The starting design is a 67-residue minibinder that sets a short strand and two helices against an HTH lacI-type domain-containing protein from Ciceribacter selenitireducens. All structures and outcomes are computer predictions of how the two chains bind, not measurements.

Target sequence: MRPPFPLKDIALQSGLSLATVDRALHGRAHVARATALKIEAAIAELERQYAEARIGGRRLVIDVVMETPQRFSNAVRAAFEAELPGLRPASLSARFHVAETIAERNLLAILKSIRRRGSHGVVVWCPRHQRSRTRRPN

Starting binder sequence: LYLWLPPTVPNYGDPALQAELARKKARFAAVIREVEDKGAAEVSEADRRELAESAGEFLQAIKDVLS

In silico complex, binder last:
């Protein structure tokens, strides 16, 4: 029988040890009632949180850096904006950093800003810049 | 086209999802390149539609790795 959530998540939510949760969920009739109630409450709360994520969505943000003529970057931006809402329930949004040309110092400044703000992903289309697979992406 | 995702995300190590992500990234990059190579003063409606389709698949593959 599989638990509805990872045992680690149930343990964290309930405040119980992983061993205690594992024992309780794998069918031991001798689990204390207070322990069983804590596990049931933790599972219910996890279900509520997952339901909220499906309705309200986790807020995921990617950054898109493009060095292209504006007509092309506008087309890509429009494509992302058209498709992102359909990726529900998780909320994924995009921050665009675009210009027809981006000097190398400005590219590095943009990447440093993205790292400082935090990002769940970085997409880079900068064909004029040197291609290097060993260069750090941030 | 370069993509960076944090290695701490839930499915970063899933080889099937990474392979699908690489395929969708390659298709999206190819579509962008084809549209740029045309050099048209305006991006055509057919090209906008192909961009949206390939972007949607690329974005879905990204989401699958992130979640």
């Amino acid at each position: 029988m599989r638990p509805p959530f990872p045992l680690k998540d149930i343990a964290l939510q309930s405040g119980l040890s992983l061993a205690t949760v594992d024992r309780a969920l794998h069918g031991r009739a001798h689990v204390a009632r207070a322990t069983a109630l804590k596990i049931e409450a933790a599972i219910a709360e996890l279900e509520r949180q997952y339901a909220e994520a499906r309705i309200g969505g986790r807020r995921l943000v990617i950054d898109v850096v493009m060095e292209t003529p504006q007509r092309f970057s506008n087309a890509v931006r429009a494509a992302f904006e058209a498709e992102l809402p359909g990726l529900r329930p998780a909320s994924l949004s995009a921050r665009f950093h675009v210009a027809e040309t981006i000097a190398e110092r400005n590219l590095l400044a943009i990447l440093k800003s993205i790292r400082r703000r935090g990002s769940h992903g970085v997409v880079v289309w900068c064909p004029r810049h040197q291609r290097s697979r060993t260069r750090r992406p941030n | 086209l370069y993509l960076w995702l944090p290695p701490t995300v839930p499915n970063y190590g899933d080889p099937a999802l990474q392979a699908e992500l690489a395929r969708k990234k390659a298709r999206f990059a190819a579509v962008i390149r084809e549209v740029e190579d045309k050099g048209a003063a305006e991006v055509s409606e057919a090209d906008r539609r192909e961009l949206a389709e390939s972007a949607g698949e690329f974005l879905q593959a990204i989401k699958d790795v992130l979640s």

The binder's strand pairs with the target's, with backbone hydrogen bonds from Tyr2 to target Val124 and from Trp4 to target Val122. Its first helix meets target Phe72, Phe80 and Trp125, and its second runs along the target from Ala75 to Leu87, ending by Leu60 and His120. Each round alters the parent, the best design so far. Replaced residues always belong to the binder, and their contact partners to the target.

Round 1 combines p.Trp4Thr, p.Val9Gly and p.Ala41Glu. Trp4 lies against target Val122, loop residue Val9 has no stable partner, and Ala41 grazes Arg71. The variant ranks lower. Thr4 keeps the backbone hydrogen bond but not the packing, and binder Leu66 leaves target His120. The smaller side chain may cover too little of the strand, though a more flexible loop could also contribute.

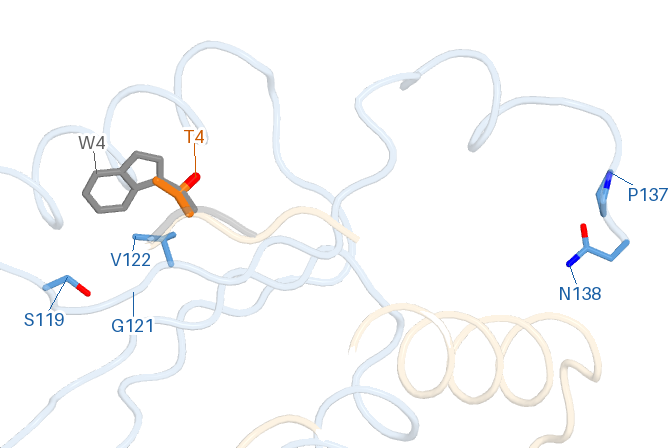
The p.Trp4Thr site near target Gly121 and Val122, with the old side chain gray, the new one orange and target residues blue. Each close-up shows one of several predicted models, with close polar atoms joined by dashes; the text goes by what most predictions agree on, which may be fewer bonds.

Round 2 introduces p.Phe28Arg, p.Ala29Leu and p.Leu66Ile. In the first helix, Phe28 contacts target Phe80 and Ala29 skims Trp125; in the second, Leu66 meets Leu60 and His120. The predicted effect is strongly negative. No reliable pose emerges, so new contacts are unknown. A charge in place of an aromatic partner for Phe80 is a plausible cause.

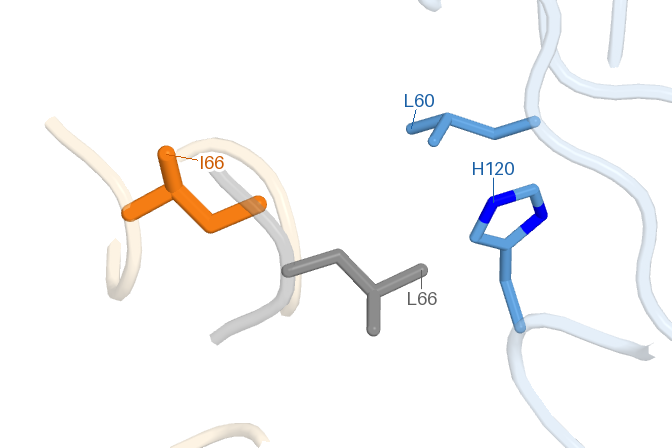
The p.Leu66Ile replacement, overlaid on the parent's pose, with target Leu60 and His120.

In round 3, p.Leu1Phe, p.Tyr2Gln and p.Leu66Phe alter residues that rest on target Val123 and Trp125, on Val124, and on Leu60 and His120, respectively. This design is expected to be a weaker binder. Both phenylalanines keep those partners, and binder Leu59 gains target Leu92. Gln2 retains the backbone bond but stops packing against Val124, which may explain the decline.

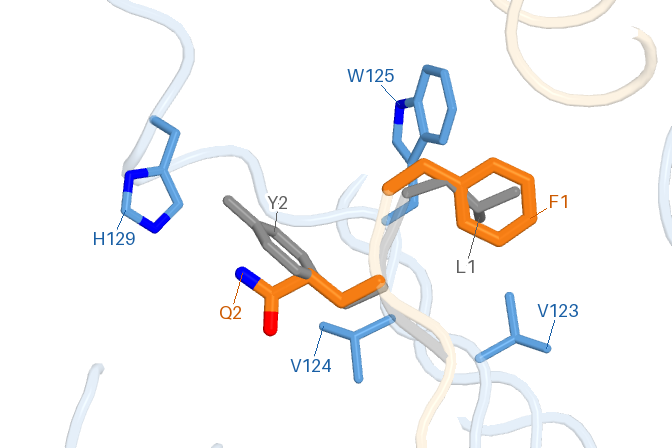
The p.Tyr2Gln and p.Leu1Phe replacements with target Val123, Val124 and Trp125, the old binder overlaid on the new pose.

Round 4 makes one replacement, p.Lys63Val, in the second helix. Lys63 touches target Leu87 and Ala90 and hydrogen-bonds to the Arg88 backbone. The result is a predicted gain, and the variant becomes the parent. Val63 sits against Leu87 and Leu92, while binder Gln60 takes over the bond to Arg88. Binder Leu66 adds a backbone bond to target Arg58, and binder Ser67 reaches target Pro89. A compact, nonpolar side chain probably suits these leucines better and lets the helix end settle.

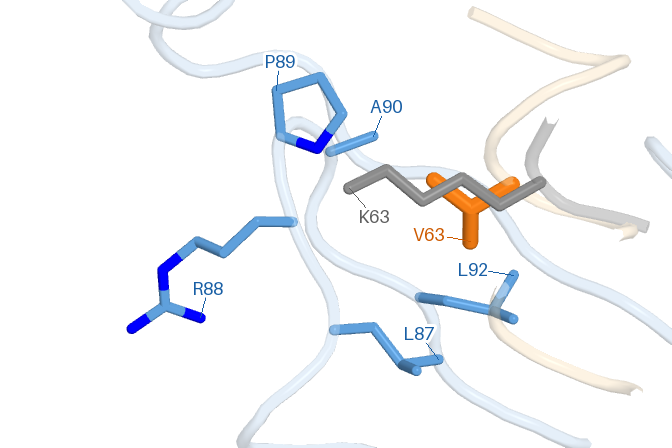
The p.Lys63Val replacement among target Leu87, Arg88, Ala90 and Leu92.

Round 5 brings together p.Glu36Met, p.Gly56Lys and p.Leu59Val. Here Glu36 contacts target Phe72, Gly56 lies just within reach of Glu83 and Leu87, and Leu59 nestles among Phe80, Leu84 and Leu87. The design ranks far lower. Met36 adds Thr68 and Trp125, Lys56 meets Glu83, and Val59 keeps the leucine's partners, but binder Val63 loses target Leu87. A shorter residue at 59 and a bulkier one at 56 may unseat the helix.

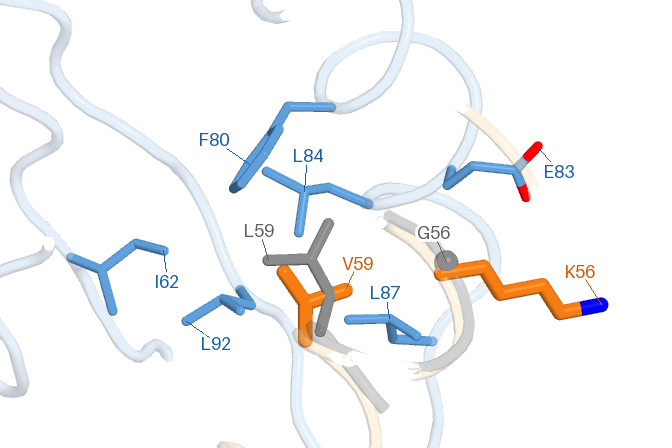
The p.Leu59Val and p.Gly56Lys replacements beside target Phe80, Glu83, Leu84 and Leu87.

Round 6 tests p.Leu1Tyr, p.Phe28Val and p.Leu59Arg. Leu1 covers target Val123 and Trp125, while Phe28 and Leu59 share Phe80, the latter also touching Leu84 and Leu87. A large loss is predicted. The binder cannot be placed with confidence, perhaps because one partner of Phe80 shrinks while the other brings charge into a hydrophobic patch.

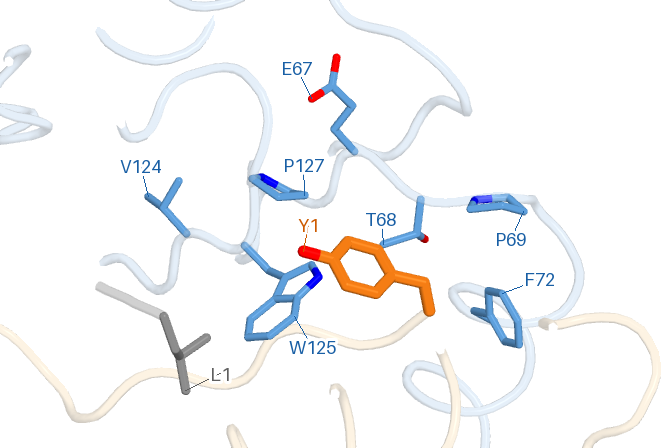
The p.Leu1Tyr replacement, overlaid on the parent's pose, near target Phe72, Val124 and Trp125.

Round 7 comprises p.Leu3Phe, p.Leu5Val and p.Leu66Ile. Leu3 brushes target Val122 and Val123, Leu5 brushes His120 and Gly121, and Leu66 contacts Leu60 and bonds through its backbone to Arg58. The predicted effect is negative. Phe3 now lies along Gly121 to Val123, and Val5 remains marginal. Ile66 keeps Leu60 but loses the Arg58 bond, and binder Ser67 leaves target Pro89, suggesting that isoleucine's branching near the backbone disturbs the helix end.

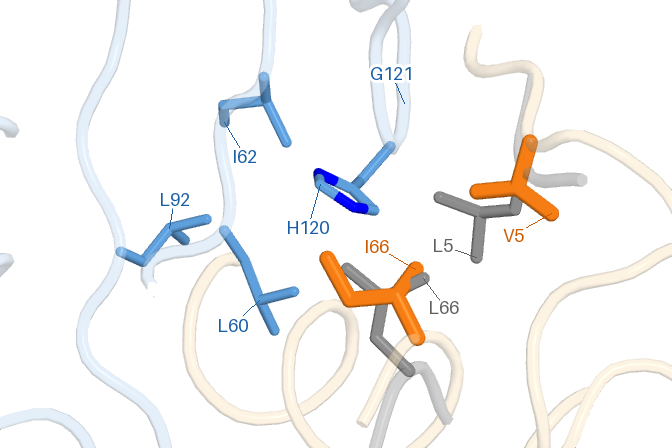
The p.Leu66Ile and p.Leu5Val replacements with target Leu60, His120 and Gly121.

In round 8, p.Gly39Pro alters the loop between the helices, where Gly39 lightly touches target Arg71 and Phe72. The variant ranks lower. Pro39 has no lasting contact, and binder Ala40, Val43 and Leu1 lose their links to target Arg71, Ala75 and Val123, respectively. Binder Trp4 gains target Arg136, and Leu51 gains Val76. Proline's rigid ring probably reshapes the loop, at a net cost in this parent.

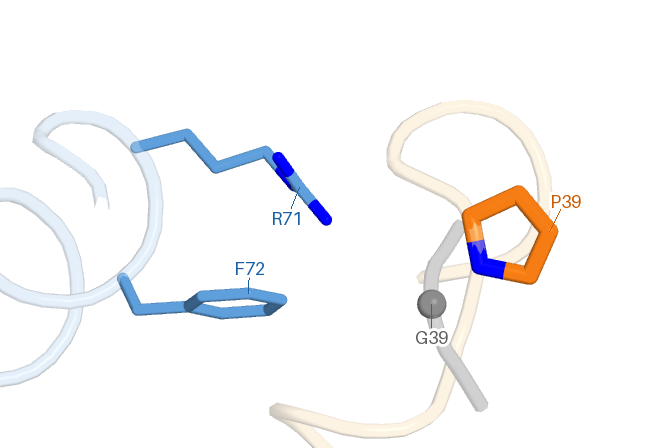
The p.Gly39Pro replacement near target Arg71 and Phe72.

Round 9 applies p.Leu3Tyr, p.Arg48Pro and p.Val63Ser. Leu3 only skims the target strand, Arg48 has no regular partner, and Val63 contacts target Leu87 and Leu92. The combination is predicted to be severely damaging. Tyr3 reaches Val123 and Pro48 stays clear of the target, while Ser63 only grazes the leucines. Binder Leu1, Trp4 and Arg33 lose packing against target Val123, Val122 and Trp125, respectively. Either the small polar serine or a proline within the second helix could be responsible.

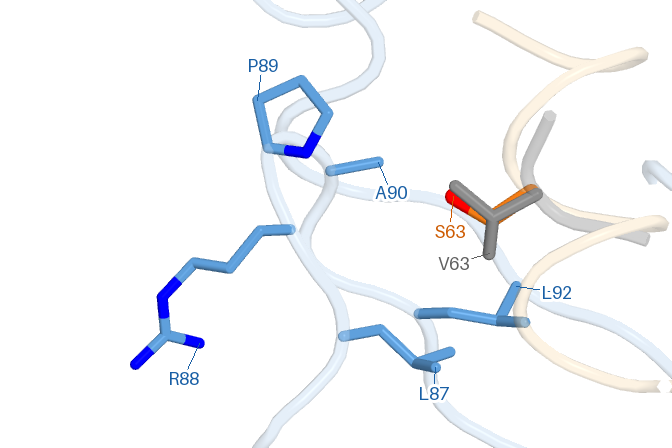
The p.Val63Ser replacement with target Leu87, Ala90 and Leu92.

Round 10 concerns p.Ala16Glu, at a first-helix position with no consistent target contact. The replacement is predicted to be tolerated, ranking about level with the parent, which is retained. Glu16 also stays off the target, so its charge presumably faces solvent.

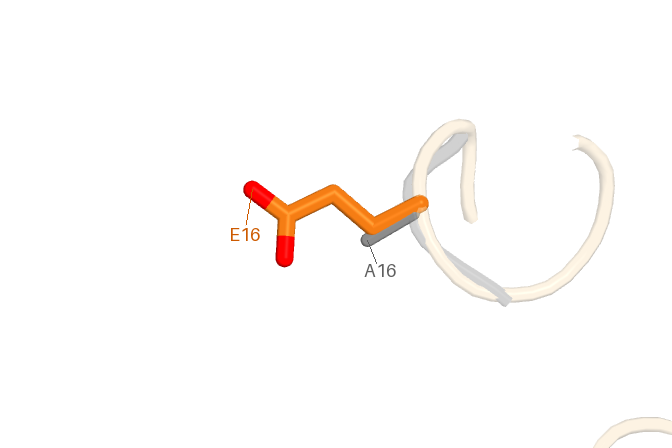
The p.Ala16Glu replacement, with no target residue near enough to draw.

Round 11 joins p.Leu3Val, p.Ile32Met and p.Gly39Pro. Ile32 rests on target Trp125, while Leu3 grazes Val122 and Val123, and Gly39 grazes Arg71 and Phe72. The design is expected to be a stronger binder, and all three replacements pass into the new parent. Met32 spans Phe72 and Trp125, while Val3 and Pro39 remain peripheral. Binder Leu59 gains target Leu92, although the Ala40 and Val43 contacts disappear as in round 8. Flexible methionine suits aromatic rings and may offset the proline, which is unfavorable alone, but neither Met32 nor Val3 is tested separately.

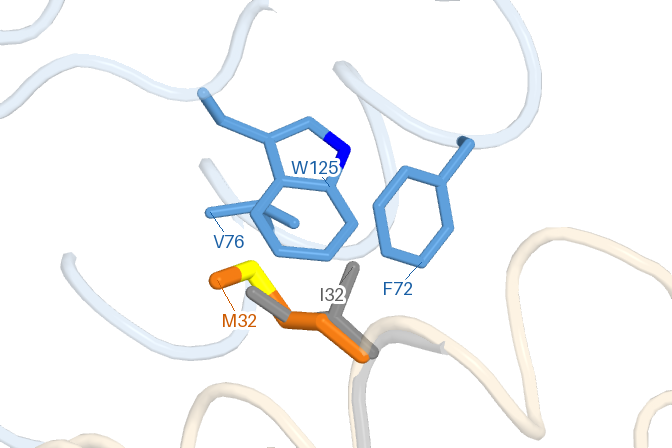
The p.Ile32Met replacement with target Phe72, Val76 and Trp125.

Round 12 consists of p.Pro10Leu, p.Met32Asp and p.Lys38Leu. Met32 bridges target Phe72 and Trp125, while loop residues Pro10 and Lys38 make glancing contact with Arg58 and Arg71, respectively. The variant ranks much lower. It adopts a different pose, with Leu10 free, Asp32 just reaching Leu111, and Leu38 against Lys112 and backbone-bonded to Arg115. A short, charged aspartate probably fits poorly against the original aromatic site.

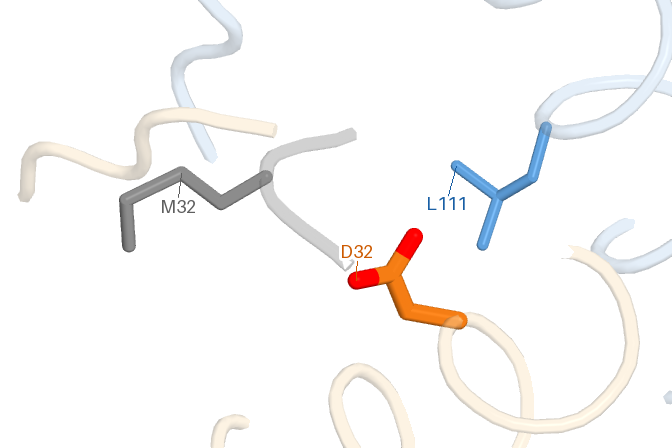
The p.Met32Asp replacement near target Leu111, the old binder overlaid on the new pose.

In round 13, p.Glu36Ile replaces a first-helix residue that now hydrogen-bonds to target Thr68 and Trp125 and lies against Phe72 and Trp125. The outcome is a predicted loss. Ile36 keeps only Phe72, and binder Leu59 leaves target Leu92. Isoleucine's side chain cannot hydrogen-bond, so this position likely benefits from glutamate's reach and polar tip.

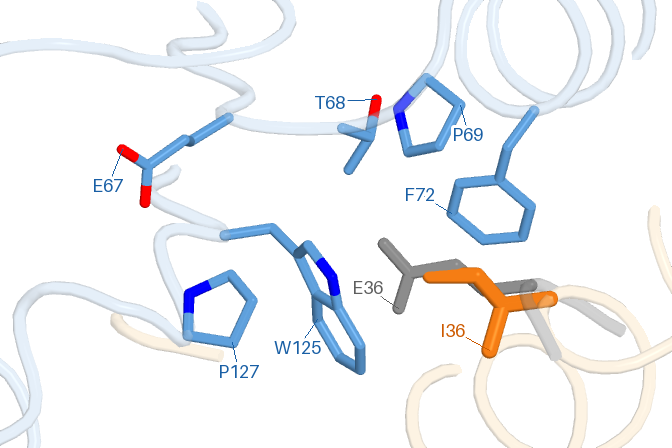
The p.Glu36Ile replacement with target Thr68, Phe72 and Trp125.

Round 14 carries p.Leu1Trp, p.Phe58Trp and p.Gln60Ser. Leu1 and Phe58 share target Val123, Leu1 also meets Trp125, and Gln60 contacts Leu87 and bonds to the Arg88 backbone. A much weaker binder is expected. The tryptophans keep the old partners, Trp58 adding Phe80, but Ser60 loses the bond and scarcely reaches Leu87. Binder Val3 gains target Val123 and Val63 gains Ala90, yet both Leu59 and Val63 leave Leu87. Added bulk or the shortened glutamine may shift the second helix.

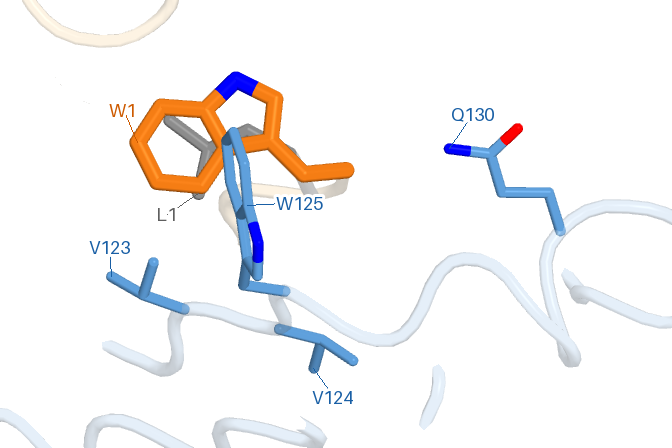
The p.Leu1Trp replacement beside target Val123, Val124 and Trp125.

Round 15 places p.Tyr2Trp, p.Leu5Arg and p.Pro6Tyr in and just after the strand. Tyr2 lies against target Val124, Leu5 skims His120 and Gly121, and Pro6 rests on His120. The predicted effect is negative. Trp2 keeps only the backbone bond, Arg5 finds no stable partner, and Tyr6 merely brushes Ser119 and His120. These larger side chains seem to fit the strand edge less closely.

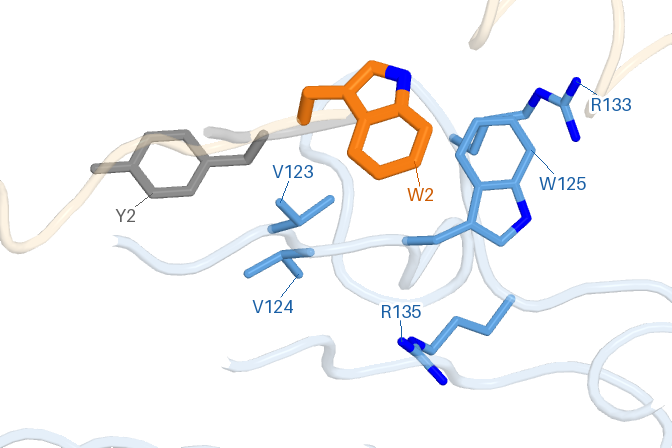
The p.Tyr2Trp replacement near target Val123, Val124 and Trp125.

Round 16 makes p.Ser67Leu at the binder's C-terminus, where Ser67 touches target Pro89. The replacement is predicted to be highly damaging. Leu67 still meets Pro89, and the contacts do not explain so large an effect.

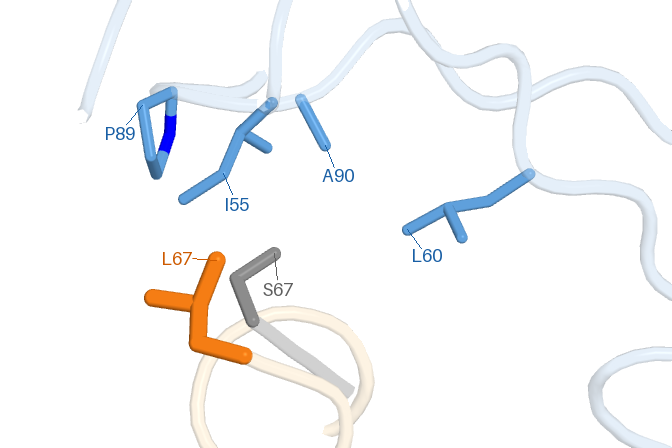
The p.Ser67Leu replacement with target Leu60, Pro89 and Ala90.

Round 17 combines p.Tyr2Phe, p.Glu36Ile and p.Leu66Ile. Tyr2 pairs with target Val124, Glu36 engages Thr68, Phe72 and Trp125, and Leu66 engages Arg58, Leu60 and His120. The variant ranks lower. Phe2 preserves the tyrosine's contacts. Ile36 keeps Phe72 and gains a backbone bond to Arg71 but loses the glutamate's bonds, and Ile66 keeps only Leu60. Binder Leu1 leaves target Val123, and Leu59 leaves Leu92. The isoleucines are the likelier causes, consistent with rounds 7 and 13.

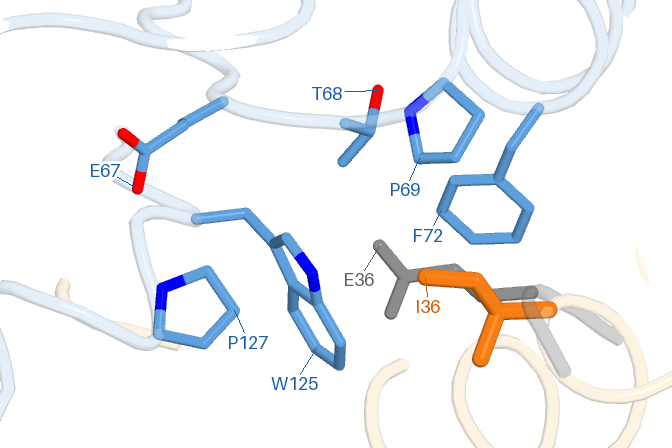
The p.Glu36Ile replacement among target Thr68, Pro69, Phe72 and Trp125.

The best design is that of round 11, carrying p.Leu3Val, p.Ile32Met, p.Gly39Pro and p.Lys63Val. It ranks far higher than the starting design, and its interface is predicted with confidence.

Final binder sequence: LYVWLPPTVPNYGDPALQAELARKKARFAAVMREVEDKPAAEVSEADRRELAESAGEFLQAIVDVLS

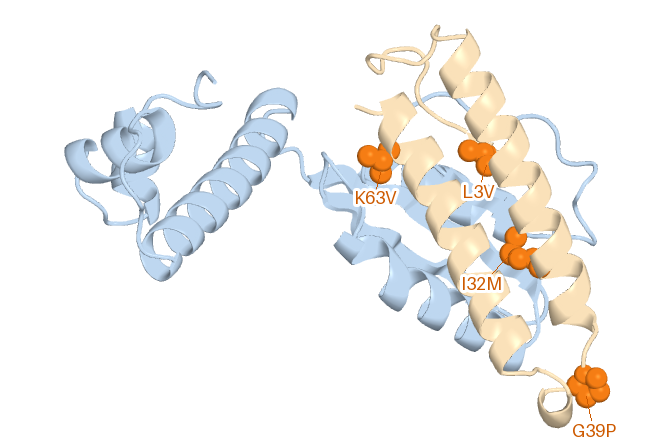
The final complex, with the target pale blue, the binder pale orange and side chains that differ from the start as orange spheres.

Against this target, the predictions favor a binder strand paired with target Val122 and Val124, with Tyr2, Trp4 and Pro6 fitting along that edge. They favor nonpolar cover for the target's hydrophobic face: Met32 against Phe72 and Trp125, Phe28 and Leu59 around Phe80, and a compact Val63 against Leu87 and Leu92. Polar side chains suit the margins, where binder Glu36 bonds to target Thr68 and Trp125, and Gln60 to the Arg88 backbone. The helix end is best left as Leu66 and Ser67.

The clearest replacements to avoid, each tested alone, are isoleucine at binder position 36 and leucine at 67, while proline at 39 is favored only alongside other changes. Combined replacements also argue, less directly, against charge at 28, 32 or 59, serine at 60 or 63, and isoleucine at 66. Extra bulk or an added contact is not in itself a predicted gain.